Variants of a minibinder against a DUF2384 domain-containing protein

The target was a DUF2384 domain-containing protein from Rhodocyclales.

Target sequence: MPSRKALHSVQEPAAAYSVAEGGGASVLAYLHAGSALERDHMVRGGFEPASLDAFASRFSRSGRSLAQLLGVAPATYDRRVREGKPLSQDDSDRIARLIEAERAAIRVFGDEDAARQWLASPVPVLEGAVPISLLATTPGHQAVMNALRRIMAGTAA

Starting binder sequence: MFEFMVKLLAKKDNISEEEAEIYDEPAYKIFVILSKKAGESPEDSEETRKRIEKFVRKFFKGQ

Predicted complex (target, then binder):
């Protein structure tokens, strides 16, 4: 095994530095956050647009395309990228709602790919809406979470 | 296979078969994903069609 290096230097994780240095939060850091308070701080500060790309690839989409499904205007997204700024708190909260809905869907389906496919498809229990698109608003988010609870319980709506 | 699912969804939701076609592909895709996780390869058989029906009722209609 390679020896561990001295305290000051080389082996610190890049992700920890990115979060500690300020600017926008990464979606990956949000996924690993240990508390709701940490997640709240990240959403208030906003997500870095580039950090959404890796998460969005699991939905076979770019970060831009996924944000658009969540109701983030493409022009707004592109401006934040050009200016090197995090997404707004409101737009970042939409992304956080998707992450939480995905966790709930994974519990329901027992599989990450099945959960993501359901979230990205029109479904009859939501009157043909695509669940991701409903996460743009709090009532839409509640509708998605209620649908997942009904599926888990096996009851008709 | 899709024709079976279109008819199932149309009948249960009181919607046209054309409208039901919107849902049958994602339902089948998810069923295939979960079947592969369970170590099964879905074949077009009566037993498989019954399993798909139960899956659609539970995961797409909330029944």
């Amino acid at each position: 095994m390679p020896s561990r290096k001295a305290l000051h230097s080389v082996q610190e994780p890049a992700a920890a530095y990115s979060v500690a240095e300020g600017g926008g939060a990464s979606v990956l850091a949000y996924l690993h956050a240990g508390s709701a308070l940490e997640r709240d701080h990240m959403v208030r500060g906003g997500f870095e647009p580039a950090s959404l790309d890796a998460f969005a690839s699991r939905f076979s989409r770019s970060g831009r395309s996924l944000a658009q499904l969540l109701g983030v205007a493409p022009a707004t997204y592109d401006r934040r990228v050009r200016e090197g700024k995090p997404l707004s708190q409101d737009d970042s909260d939409r992304i956080a709602r998707l992450i939480e809905a995905e966790r709930a869907a994974i519990r329901v389906f027992g599989d990450e790919d099945a959960a993501r496919q359901w979230l990205a498809s029109p479904v009859p229990v939501l009157e043909g809406a695509v669940p991701i698109s409903l996460l743009a608003t709090t009532p839409g988010h509640q509708a998605v979470m209620n649908a997942l609870r009904r599926i888990m319980a096996g009851t008709a709506a | 296979m899709f024709e079976f699912m279109v008819k199932l969804l149309a009948k249960k939701d009181n919607i046209s078969e054309e409208e039901a076609e919107i849902y049958d592909e994602p339902a089948y895709k998810i069923f295939v994903i979960l079947s592969k996780k369970a170590g099964e390869s879905p074949e077009d058989s009566e037993e498989t069609r019954k399993r798909i029906e139960k899956f659609v009722r539970k995961f797409f209609k909330g029944q």

All structures and all effects on binding were computed predictions, not measurements.

In the first trial, F60L, introduced into the starting design, produced a predicted gain in binding. F60, in the binder's third helix, had rested against target W118 and P124, and leucine kept only P124. Meanwhile binder F59 reached target V123, and binder K61 gained a backbone hydrogen bond to target R150, so the smaller side chain may have let its neighbours settle closer. This variant became the template, the best design so far, on which further mutations were made.

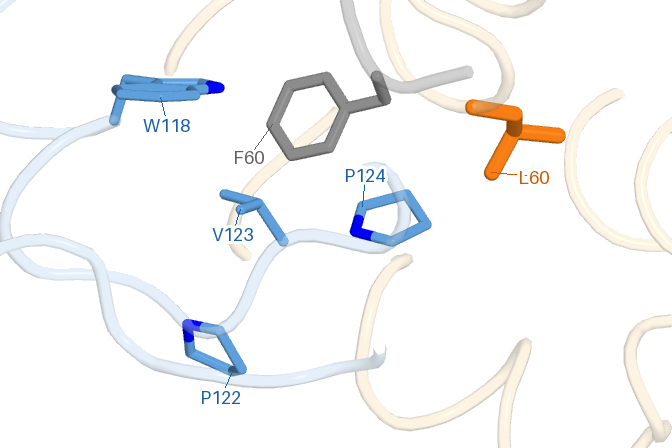
F60L beside target W118, P122, V123 and P124, with the old side chain gray, the new one orange and target residues blue. Each close-up shows one of several predicted models, with close polar atoms joined by dashes; the text follows the consensus of the predictions, so the two can differ.

K58M, when placed in the template, shifted predicted binding favorably. The lysine, also in helix 3, had lain against target T155, whereas methionine met F109 and I151, and binder I30 lost its contact with F109. A flexible, uncharged side chain probably suited that hydrophobic pair better. K58M was carried forward with F60L.

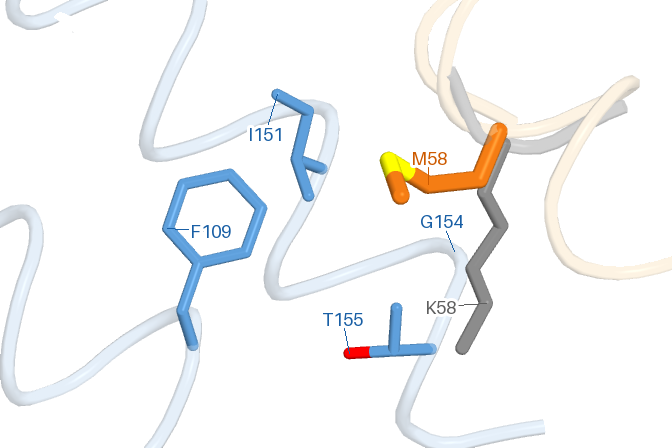
K58M with target F109, I151, G154 and T155.

With I30M+K37E+Q63D, the binder was predicted to grip the target far worse, and no reliable complex emerged. In helix 2, I30 had contacted target Q117 and W118, and K37 target D111, while Q63 at the binder's end grazed target G154. Glutamate beside D111 could have been repulsive, but the trial did not isolate it.

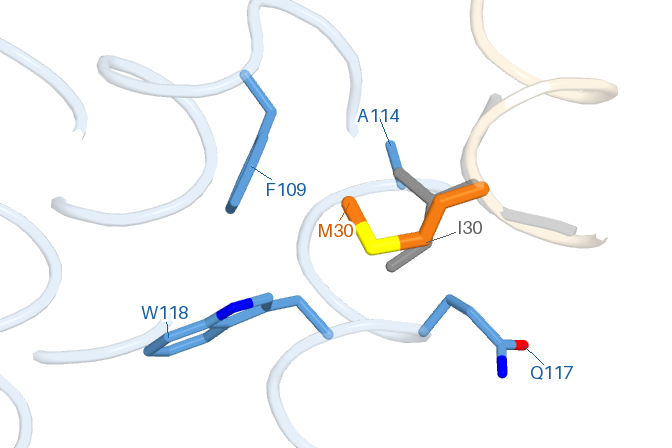
I30M with target F109, A114, Q117 and W118.

Swapped into the template, L34P+M58L+L60F severely impaired modelled binding and left the binder's position uncertain. Binder L34 had touched target F109 and A114, and proline there might have distorted helix 2. The other two mutations altered both previously improved positions, so the cause could have been shared.

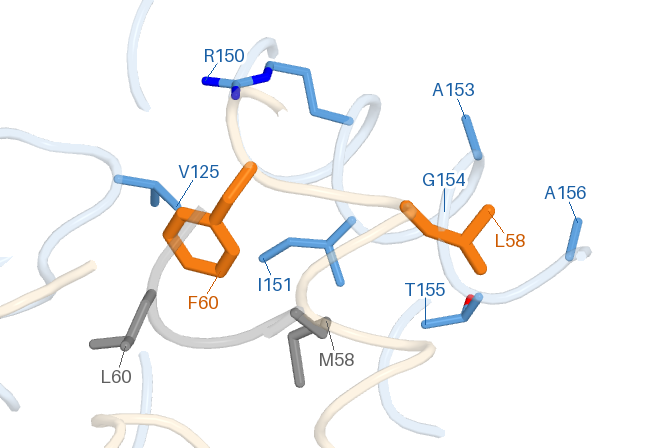
M58L and L60F overlaid on the template's pose, near target V125, R150, I151 and T155.

Predicted binding with K29P+K61G+Q63A worsened sharply, with no dependable bound structure. Binder K29 had leaned on target Q117, while K61, in the tail with Q63, had supplied the hydrogen bond to target R150. A proline inside helix 2 was again a plausible, unproven cause.

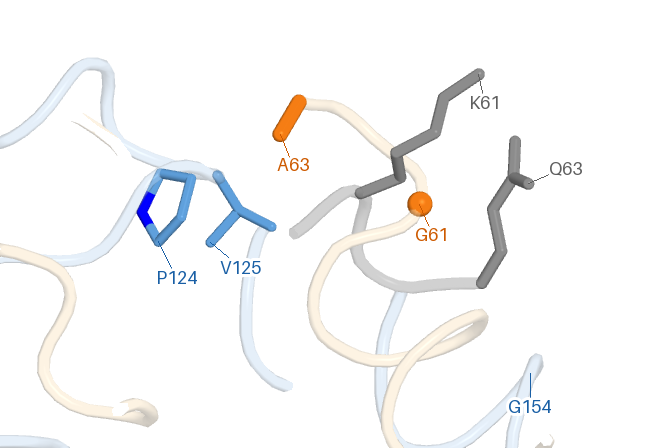
K61G and Q63A on the template's pose, with target P124, V125 and G154.

The computed effect of D13L+Y28W+F59L, judged against the template, was a large reduction in binding. Binder D13 in helix 1 and Y28 in helix 2 had made no consistent target contact, whereas F59 had covered target W118, V123 and P124. Without a trustworthy pose, their effects could not be told apart.

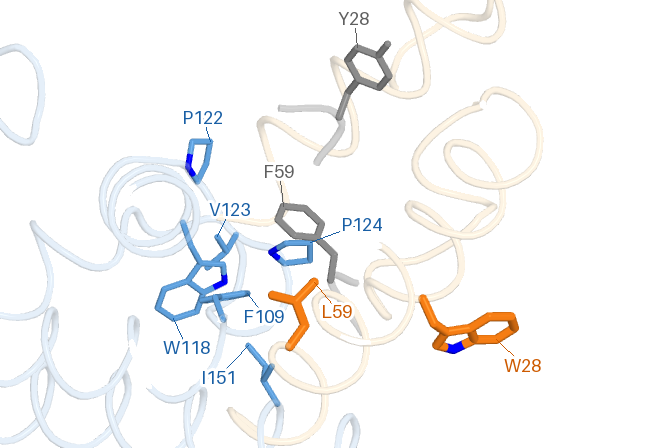
F59L and Y28W on the template's pose, with target F109, W118, V123 and P124.

Introduced into the template, I22M+L34M+L60R produced a large predicted loss of binding and no convincing docking. Binder I22, in helix 2, had met target P122, L34 had met target F109 and A114, and L60 target P124. All were nonpolar contacts, which a charged arginine or differently shaped methionines may have disturbed.

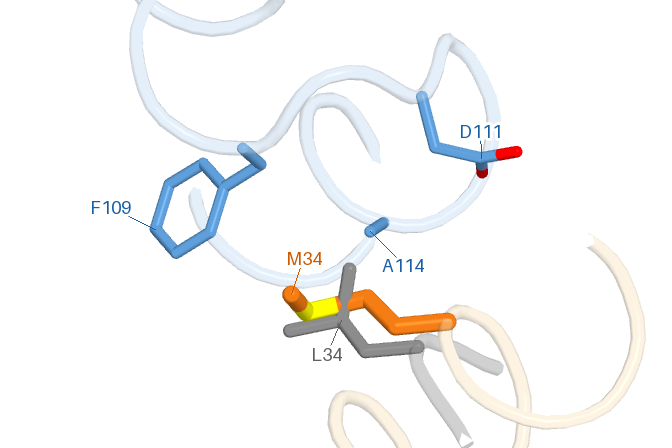
L34M with target F109, D111 and A114.

I33K+K37E+M58V shifted predicted binding very unfavorably, leaving the complex unresolved. Binder I33 had lain against target D113 and A114, and lysine there, though complementary to the aspartate, did not rescue the combination. Glutamate may have repelled target D111, and valine may have been too short to reach target F109 and I151.

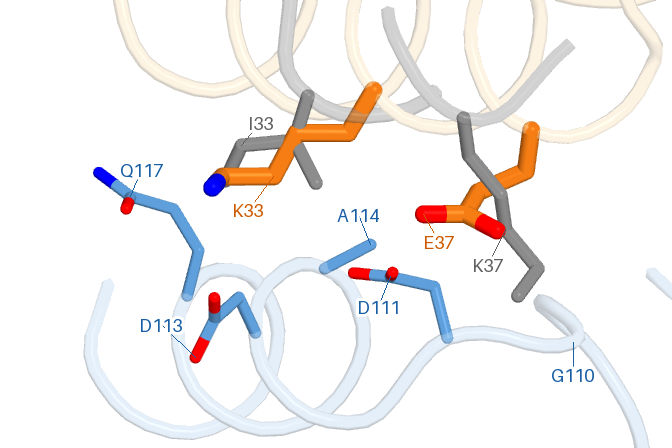
I33K and K37E with target D111, D113, A114 and Q117.

With D13L alone, the binder was expected to grip far worse and could not be placed reliably. Binder D13 had no persistent partner on the target, so the contacts did not explain the loss.

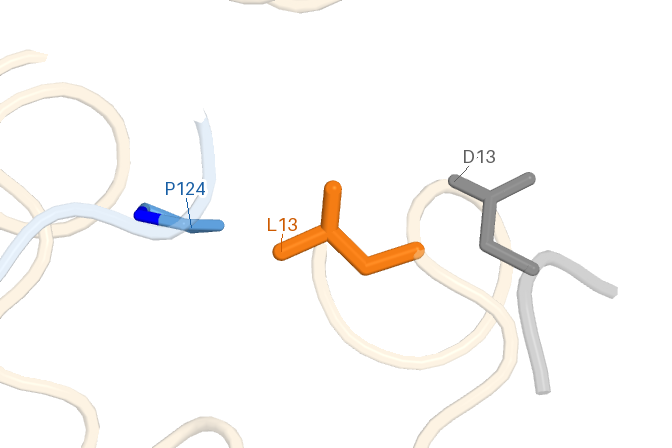
D13L on the template's pose, with target P124.

Swapped into the template, D13L+F59L+K61G greatly boosted predicted binding. L13 now brought helix 1 against target P124, while L59 lay on target F109 instead of the W118, V123 and P124 that phenylalanine had covered. Binder G61 lost the hydrogen bond and only brushed target V125, R150 and I151. Binder I30 regained target F109, M58 added target T155, and I22 left target P122. Each mutation had appeared in a losing variant, and D13L had lost alone, so they probably depended on one another, perhaps because L13 could reach P124 only once the helix 3 end and tail had rearranged. All three joined the template.

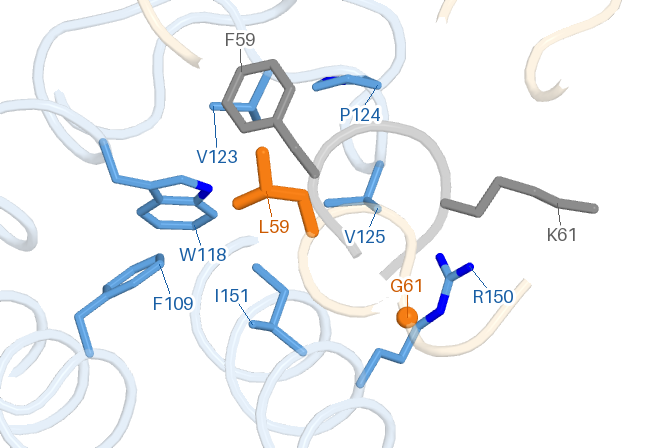
F59L and K61G with target F109, W118, P124, V125, R150 and I151.

Modelled binding with Y23L+L60F+Q63R worsened greatly, and no clear pose remained. Binder Y23, in helix 2, had spanned target P122, V123, P124 and G128 and hydrogen-bonded to the G128 backbone. Leucine offered neither ring nor hydroxyl, a likely cost, although the bulkier F60 or arginine at the previously free binder position 63 could have contributed.

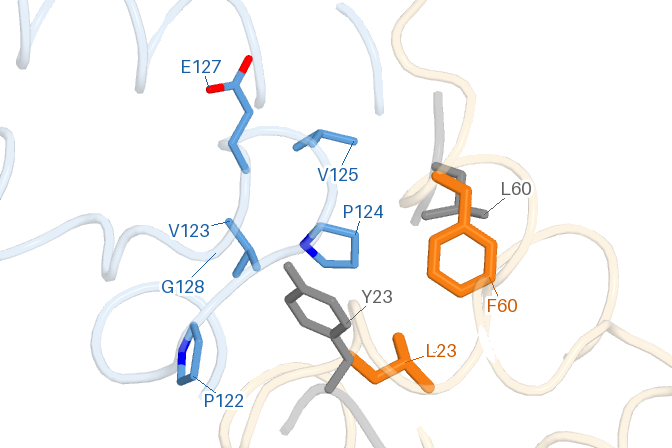
Y23L and L60F on the template's pose, with target P122, V123, P124 and G128.

The predicted effect of K11E+E25K+K50E on binding was roughly neutral. These charge reversals, one in each binder helix, made no lasting target contact before or after, which probably explained why they were tolerated. They were not kept.

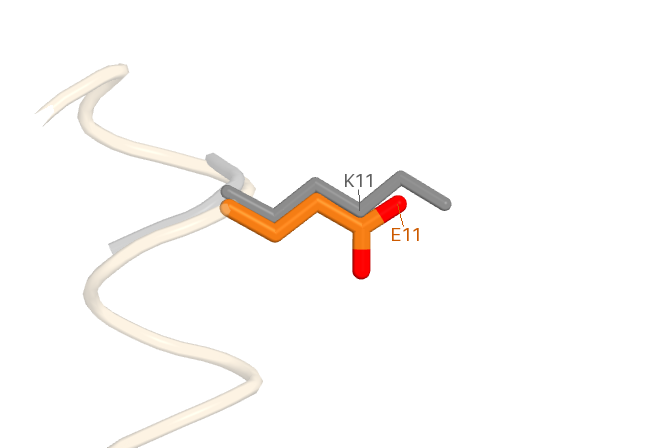
K11E, with no target residue near enough to be drawn.

Introduced into the template, Y23E+K29Y+L59M produced a steep loss in computed binding, without a credible complex. Glutamate replaced the ring lying along the target's P122 to P124 loop, and the other mutations changed the partners of target Q117 and F109. A charge seemed ill suited to that nonpolar stretch, though it was not tested alone.

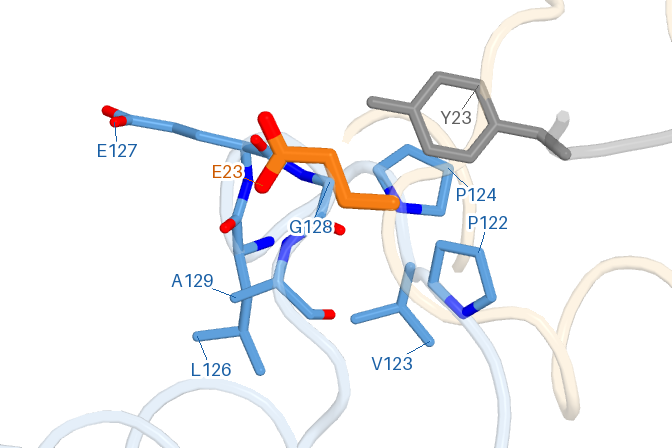
Y23E on the template's pose, with target P122, V123, P124, E127 and G128.

I33W+M58R+L60R, when placed in the template, shifted predicted binding strongly for the worse and left the docking in doubt. Binder M58 had contacted target F109, I151 and T155, and L60 target P124. Arginines presumably fitted these mostly hydrophobic sites poorly, and tryptophan may have crowded target D113 and A114.

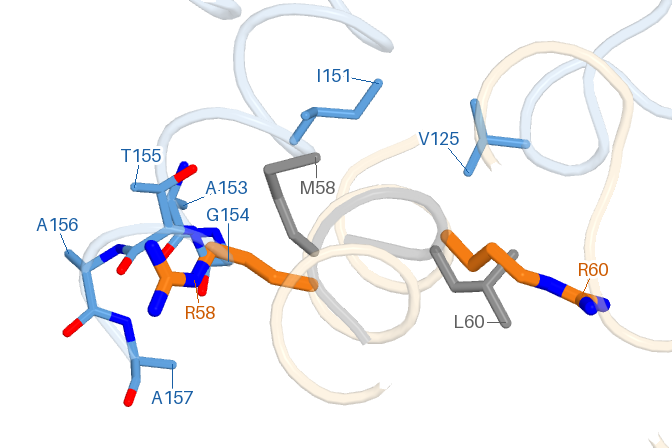
M58R and L60R on the template's pose, with target V125, I151, G154 and T155.

With K37F, the binder was predicted to grip far worse, with no well-defined bound position. The lysine had lain against target D111 and hydrogen-bonded to the backbone of target G110. Phenylalanine's side chain could neither donate that bond nor complement the acid, which probably accounted for the loss.

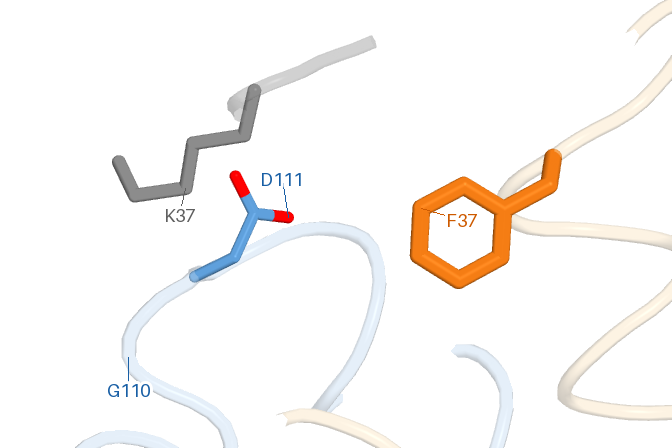
K37F on the template's pose, with target G110 and D111.

Swapped into the template, G61D badly impaired predicted binding and gave no secure placement. Binder G61 had only skimmed target V125, R150 and I151. Aspartate might have been expected to pair with R150, but the tail in this arrangement perhaps needed glycine's small size or backbone freedom.

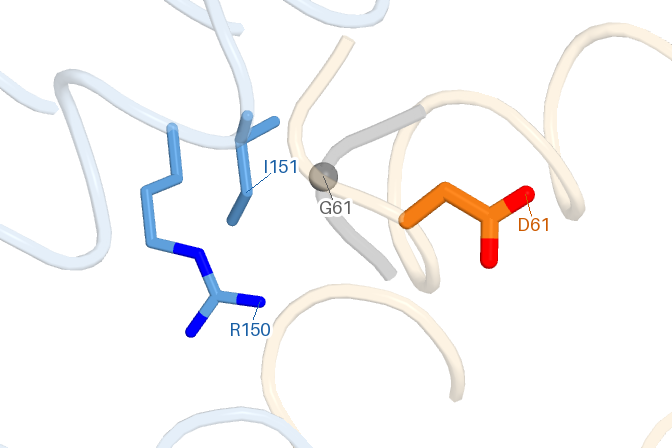
G61D on the template's pose, with target R150 and I151.

Computed binding with I33F worsened drastically, and the pose became unreliable. Isoleucine had fitted against D113 and A114 on a target helix. An aromatic ring may have been too bulky there, consistent with the earlier variant containing I33W.

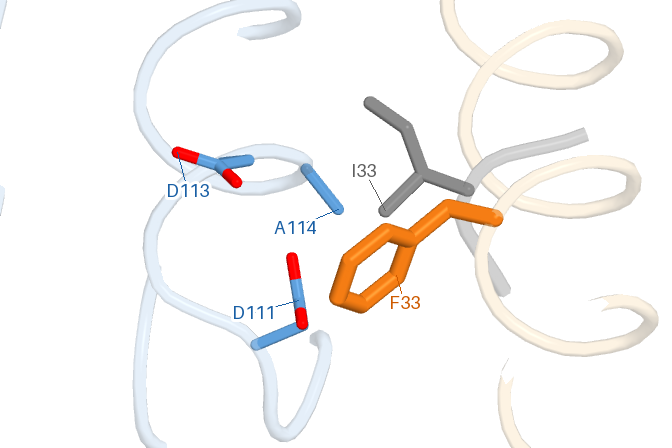
I33F on the template's pose, with target D111, D113 and A114.

The effect of L34D+R57M+G61R was a large predicted reduction in binding, with no believable complex. Aspartate put a charge where binder L34 had met target F109 and A114, and arginine replaced the tail glycine. Either could have hurt, whereas binder R57, in helix 3, had held no regular target contact.

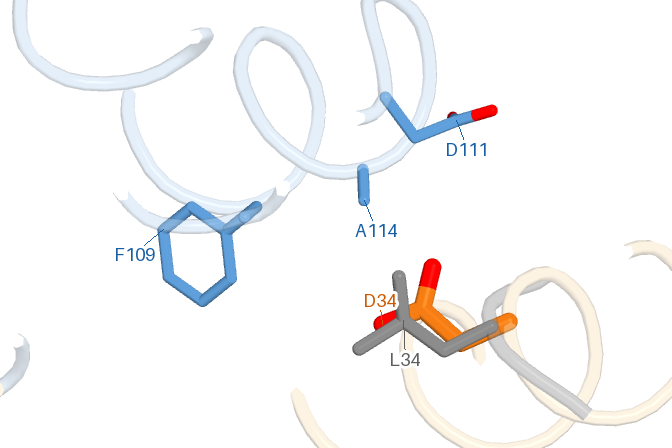
L34D on the template's pose, with target F109, D111 and A114.

The best design was that of the tenth trial, carrying D13L+K58M+F59L+F60L+K61G. It was predicted to bind far better than the start, with a confidently modelled interface.

Final binder sequence: MFEFMVKLLAKKLNISEEEAEIYDEPAYKIFVILSKKAGESPEDSEETRKRIEKFVRMLLGGQ

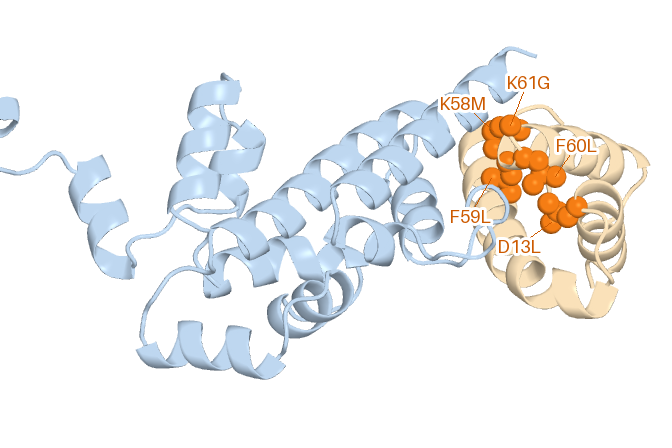
The final complex, with the target pale blue, the binder pale orange and side chains differing from the start as orange spheres.

The predictions favored a binder that covered two largely nonpolar areas. Around target F109, A114, W118 and I151, they favored medium-sized hydrophobic side chains, supplied by binder I30, I33, L34, M58 and L59, with P26 and K29 alongside on target S121 and Q117. On the target loop around P124, they favored leucines at binder positions 13 and 60 and tyrosine at 23, which also hydrogen-bonded to target G128. Beside target G110 and D111 they preferred lysine at binder position 37, and in the binder's tail, glycine at 61. L13, L59 and G61 were supported as a set.

The predictions argued most directly against phenylalanine at binder positions 33 and 37, aspartate at 61, and D13L on its own. With less certainty, since the mutations came in groups, they disfavored prolines at 29 and 34, an acid at 37, replacing Y23, and introducing charge at 34, 58 or 60. Charge reversals away from the interface, at binder positions 11, 25 and 50, together made little predicted difference.